The starting design was a 76-residue minibinder that laid its second and third helices against a largely loop-built surface of a phosphoribosyltransferase from Campylobacteraceae. All structures and binding effects described here were computed, and only experiment could confirm them.

Target sequence: MKFYSFDEFNKDVRKISTQIRDEFSPDAIVGIARGGLSFAHAISNALHLRTIFSINSIHYNENQKLDTIEVFNIPDLTKFRKILLVDDIVDSGESLAEIIEILKRKFPETAFKTAVIFYKSRALVKPDFKINKTDEWINFFWENYECE

Starting binder sequence: MDYAAMVREFFANFGRFRRLAERGLGKVKQGEMTLDEVLEAFMDILAGSRYYRPYINNPAFRRAFREELARILRAL

Binder residues F10, F14, F17 and Y52 gathered around target L66, while L20, M33, V38, A41 and F42 surrounded target L124. Binder R16, R19 and D44 formed salt bridges with target E94, E98 and R122, respectively. Each design was made from, and compared with, the best one so far, called the parent.

The first substitution, G24->W, replaced a glycine in the binder's second helix that only grazed target L124. The design scored far below the parent and could not be placed reliably on the target. Glycine leaves room where surfaces approach closely, and an indole ring probably did not fit there.

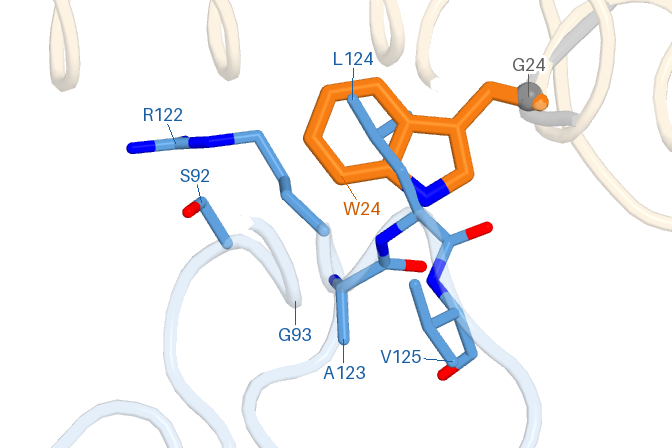
G24->W laid onto the parent's pose near target S92, R122 and L124, with the old residue in gray, the new one in orange and target residues in blue. Here and below, any dashes link polar atoms that lie close in one sampled model; the text counts only contacts that most of the models share.

V38->T and S49->M changed a third-helix valine that rested on target L124 and a loop serine that hydrogen-bonded to the backbone of target K65 and touched L66. The calculation strongly disfavored the pair and gave no dependable binding geometry. A hydroxyl beside the leucine or the loss of the serine's hydrogen bond could have been responsible.

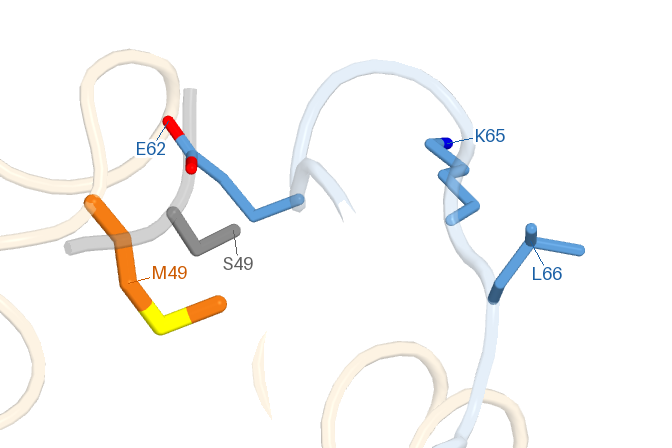
S49->M beside target E62, K65 and L66.

E40->D shortened a third-helix acid that lay against target R122. The substitution was predicted to be tolerated, with no clear change, and the parent was retained. Aspartate still touched R122, suggesting that the extra methylene mattered little.

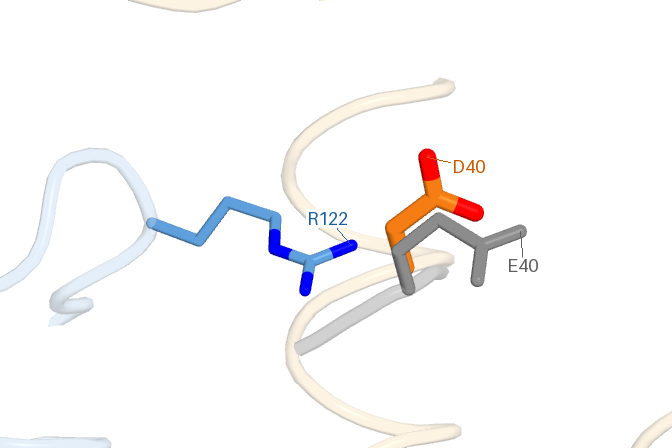
E40->D beside target R122.

A41->S added a hydroxyl to a third-helix residue touching target L124, while Y52->H replaced a loop tyrosine lying on target K65 and L66. This design scored below the parent. Its placement was uncertain, so no contacts explained the result, although both substitutions offered the target leucines a less hydrophobic partner.

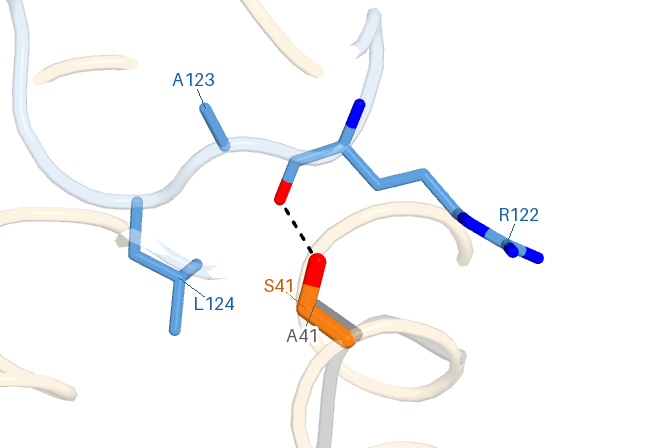
A41->S with target R122, A123 and L124.

F10->N removed a first-helix ring from target L66. It came with R16->N in the second helix, where arginine had paired with target E94, hydrogen-bonded to the D67 backbone and lain along I69 and E98. Together they were predicted to be very damaging, and no trustworthy complex emerged. Short, neutral asparagine could plausibly replace neither the ring nor the long cation, but their shares were unresolved.

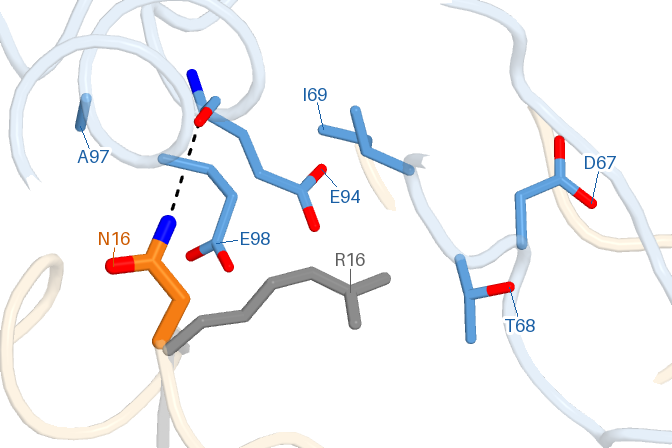
R16->N with target D67, I69, E94 and E98.

In the second helix, L20->D replaced a leucine touching target E94 and L124, and K27->A trimmed a lysine that reached target K126 and the backbone of A123. The design fell far below the parent, without a well-defined binding mode. A carboxylate between an acid and a leucine was a likely liability, perhaps compounded by the missing lysine.

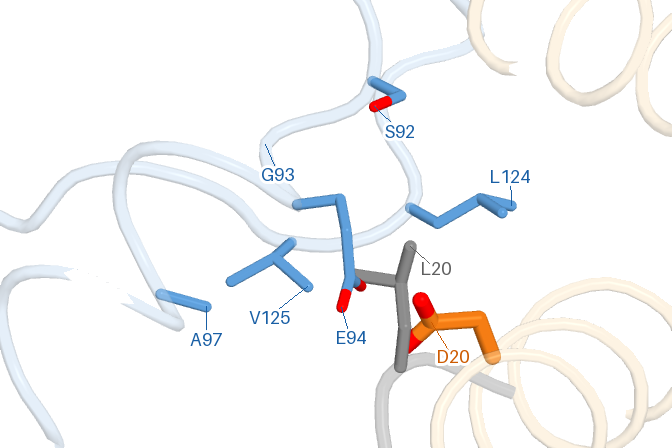
L20->D among target G93, E94, A97 and L124.

F42->W enlarged a third-helix ring that pressed on target L124. The calculation disfavored it and left the binder's position unsettled. Since the residue remained aromatic and hydrophobic, size or shape was the likelier difficulty.

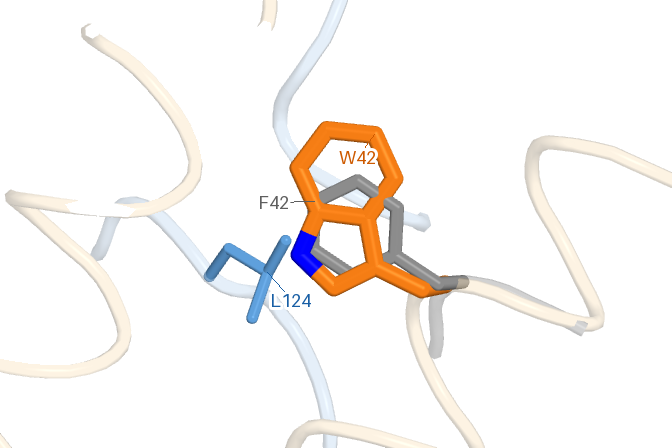
F42->W next to target L124.

V38->K exchanged the valine resting on target L124 for lysine. This single substitution scored far below the parent, and no reliable arrangement was obtained. A long, charged side chain was presumably costly to accommodate in the nonpolar cluster around L124.

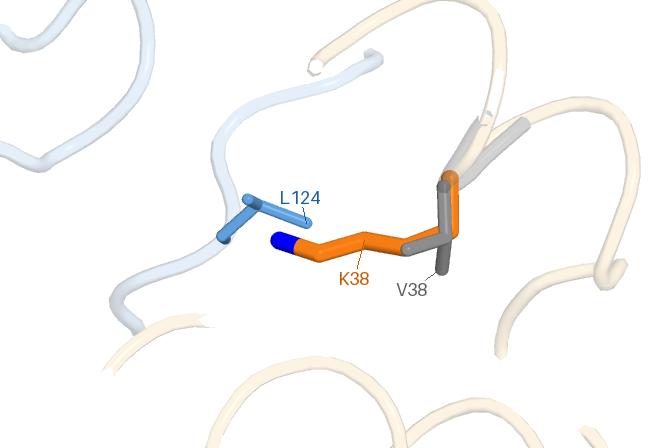
V38->K laid onto the parent's pose beside target L124.

V38->M put methionine at the same L124 contact, and I45->H replaced a third-helix isoleucine that met target S92. The combination was strongly disfavored, again with the complex poorly defined. Either substitution might have disturbed the close fit of a branched aliphatic side chain.

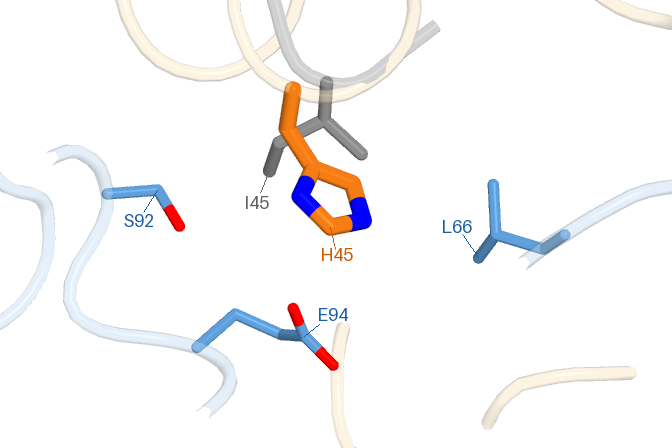
I45->H with target L66, S92 and E94.

A41->T gave the alanine facing target L124 both a hydroxyl and a methyl group. It was predicted to be advantageous, and the design became the parent. Threonine kept the L124 contact, reached target S92 and hydrogen-bonded to the backbone of R122. Nearby, binder E32 gained a salt bridge with target K126 and binder D44 settled against R122, while binder K27 and E40 lost their packing on those two residues, respectively.

Threonine probably helped by combining a hydrogen bond with extra packing. The earlier serine lacked the methyl group, but it had been accompanied by Y52->H, so the comparison was not a clean one.

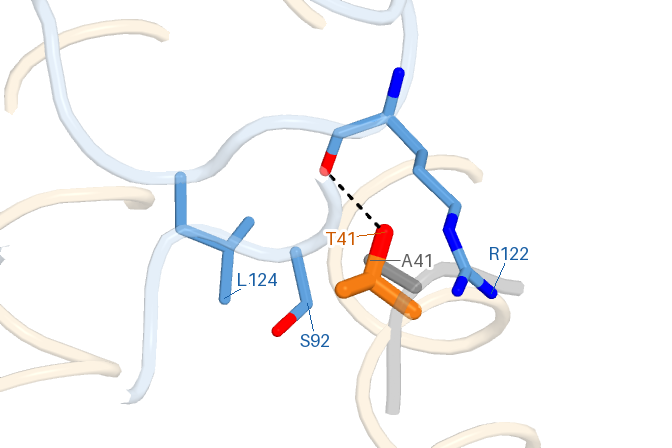
A41->T with target S92, R122 and L124.

R23->N and K27->L were made one turn apart in the second helix. In the parent, the arginine only brushed target A97, I100, L124 and V125, and the lysine hydrogen-bonded to the backbone of target A123. The design scored far above the parent, and both substitutions were carried forward with T41.

N23 formed a hydrogen bond to the backbone of target L124, and L27 lay against L124 and K126. Binder E37 and E40 also came to rest on target R122, as D44 lost its packing there. Recognizing both the main chain and the side chain of L124 may have produced the gain, although neither substitution was examined alone.

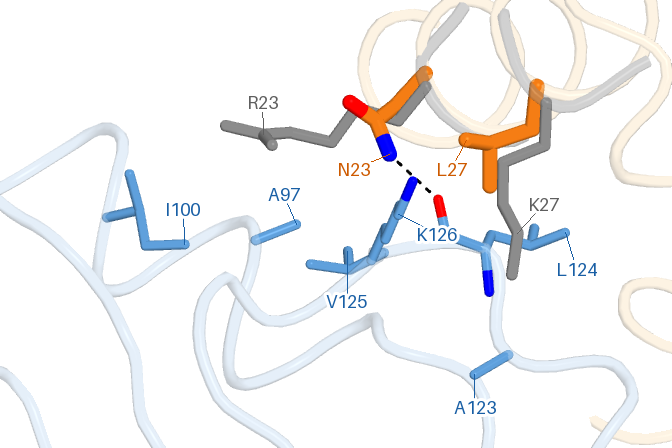
R23->N and K27->L with target A97, A123, L124 and K126.

F17->H and L20->N altered two second-helix residues that both touched target E94, the phenylalanine also meeting L66 and the leucine L124. The predicted damage was large. H17 barely reached L66 and E94, while N20 kept E94 but lost L124. Among other shifts, the hydrogen bond from binder N23 disappeared. Polar side chains seemed to be poor replacements in the strip connecting the two target leucines.

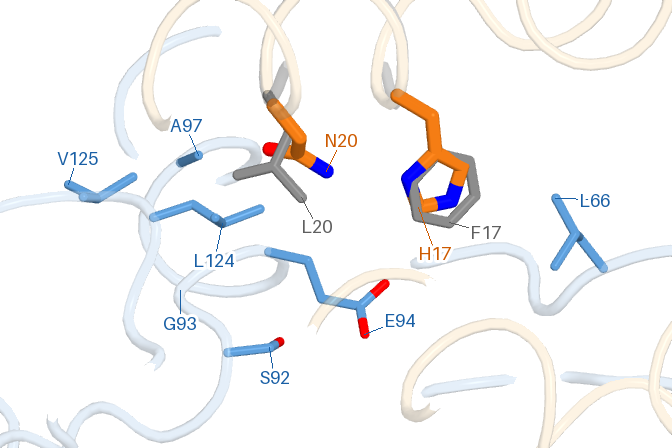
F17->H and L20->N with target L66, E94 and L124.

In the third helix, E37->R reversed a charge lying against target R122, and V38->I added a carbon beside target L124. The calculation favored the parent over this design. R37 touched target S121 instead, and I38 stayed on L124, but binder L27 lost that leucine and the contacts around R122 were rearranged. Repulsion between arginines or crowding at L124 could have accounted for the decline.

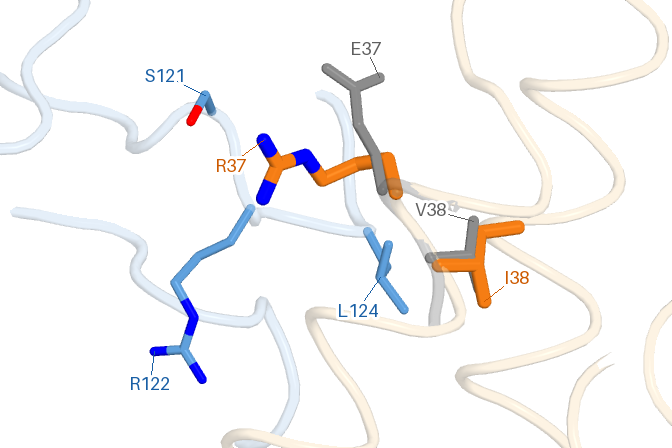
E37->R and V38->I with target S121, R122 and L124.

R16->A cut back the arginine spanning target D67, I69, E94 and E98, while E32->H replaced the loop glutamate paired with target K126. The result ranked far below the parent. A16 made only glancing contact with E98, as did H32 with K126, and binder E37 and E40 left target R122. The loss of two salt bridges and a backbone hydrogen bond was the probable cause.

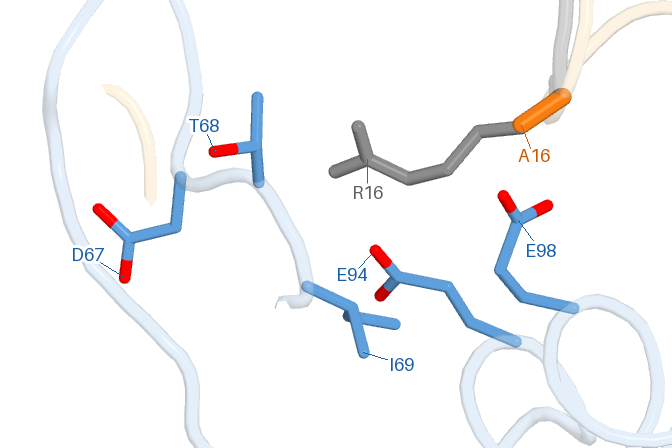
R16->A with target D67, I69, E94 and E98.

R16->H changed only that arginine, with its bonds to target E94 and the D67 backbone. The design was disfavored. Histidine merely skirted E94 and E98, and binder E37 and E40 again lost target R122, although binder L46 gained a contact with target L66. This substitution isolated the contribution of R16, which apparently depended on reach and positive charge.

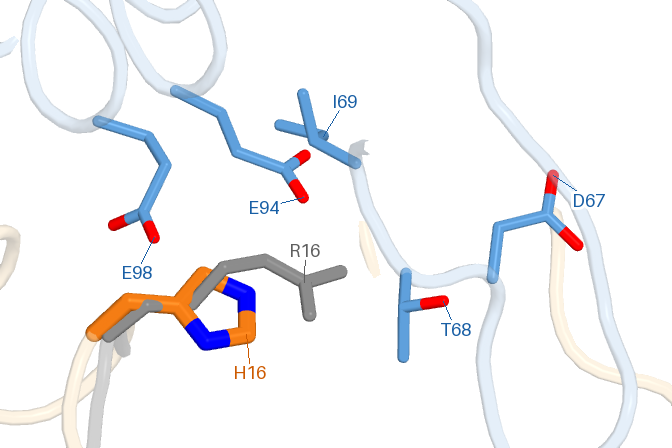
R16->H with target D67, I69, E94 and E98.

R16->Y put a larger ring in place of the same partner of target D67 and E94, and M33->I replaced a loop methionine lying on target R122 and L124. The pair was predicted to be highly damaging. Tyrosine touched E94 and E98 and hydrogen-bonded to the E94 backbone, but the salt bridge and the D67 and I69 contacts were gone. I33 only skimmed target S121 through L124. The new hydrogen bond seemingly could not repay these losses.

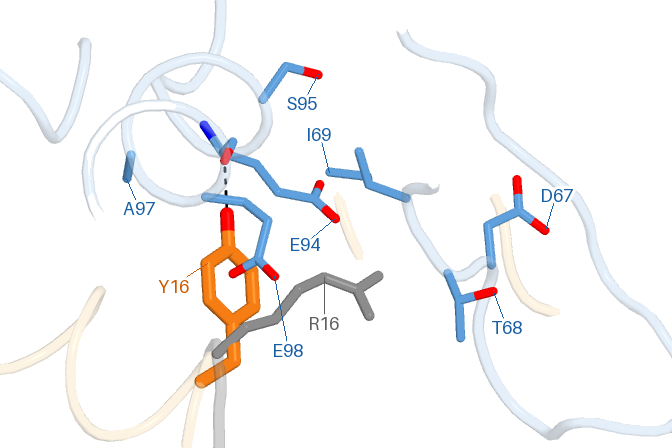
R16->Y with target D67, I69, E94 and E98.

M33->L and E37->D shortened two side chains that touched target R122, the methionine also meeting L124. This design scored above the parent and replaced it. Both new residues lay against R122, and L33 no longer packed against L124. With no new interaction evident, the contacts did not explain the improvement.

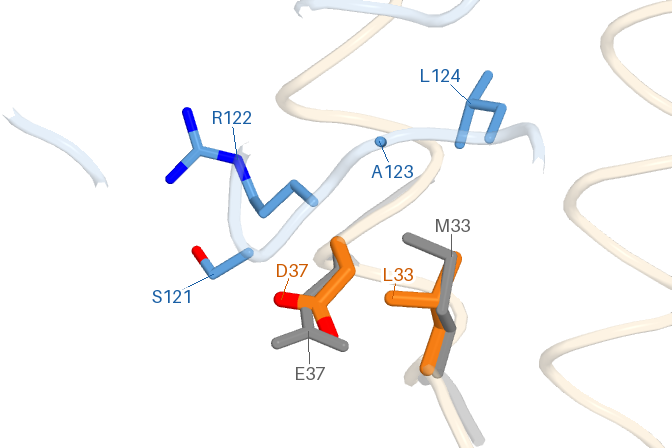
M33->L and E37->D with target S121, R122, A123 and L124.

R19->L replaced a second-helix arginine that paired with target E98 and touched E101, but also sat near the like charge of R105. With it, Y52->R replaced the tyrosine on target K65 and L66. The calculation disfavored the design. L19 retained only E101 and R52 only L66, while binder S49 and Y51 lost their contacts with target K65. Any relief from repulsion was probably outweighed by the lost salt bridge, the loosened loop, or both.

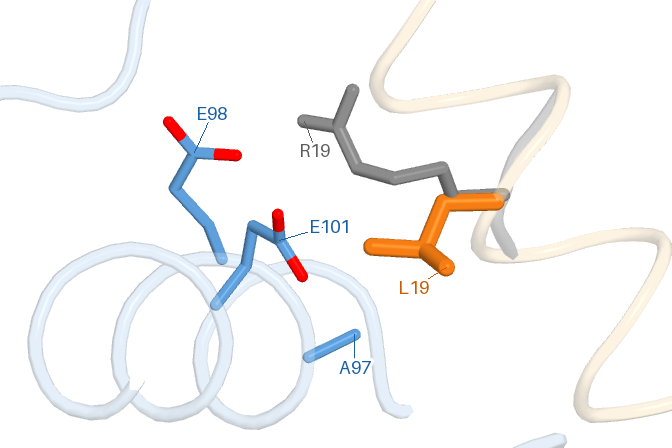
R19->L with target A97, E98 and E101.

The best design overall carried R23->N, K27->L, M33->L, E37->D and A41->T. It scored far above the starting design, and its interface was predicted with confidence.

Its sequence: MDYAAMVREFFANFGRFRRLAENGLGLVKQGELTLDDVLETFMDILAGSRYYRPYINNPAFRRAFREELARILRAL

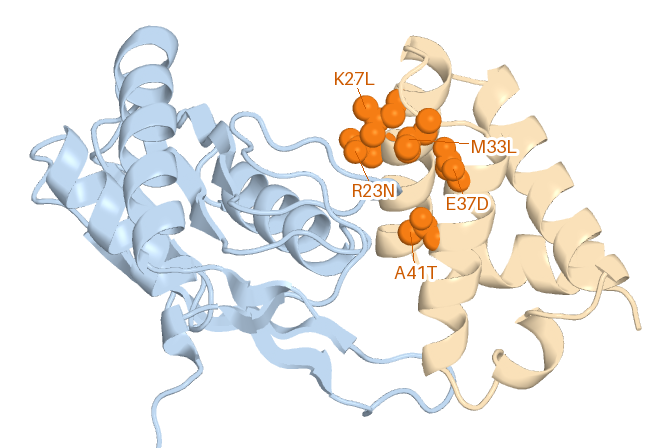
The whole final complex, with the target in pale blue, the binder in pale orange and the side chains that differ from the start as orange spheres.

Against this target, the predictions favored a close hydrophobic fit around two leucines. Binder F10, F14, F17 and Y52 supplied aromatic rings for target L66, and binder L20, L27, V38, T41 and F42 enclosed target L124. Small polar residues were favored where they reached the target backbone, as threonine did at binder position 41 and asparagine did at 23, the latter in company with leucine at 27. Complementary charges bordered these patches: binder R16 and R19 faced target E94 and E98, and binder acids at 32, 37, 40 and 44 faced target K126 and R122. Arginine was preferred at 16, either acid served at 40, and leucine at 33 with aspartate at 37 was favored as a pair.

The clearest things to avoid, judged from single substitutions in the binder, were tryptophan at 24 or 42, lysine at 38 and histidine in place of R16. The paired substitutions argued, less directly, against polar replacements for the large hydrophobic residues around either leucine and against giving up the surrounding salt bridges.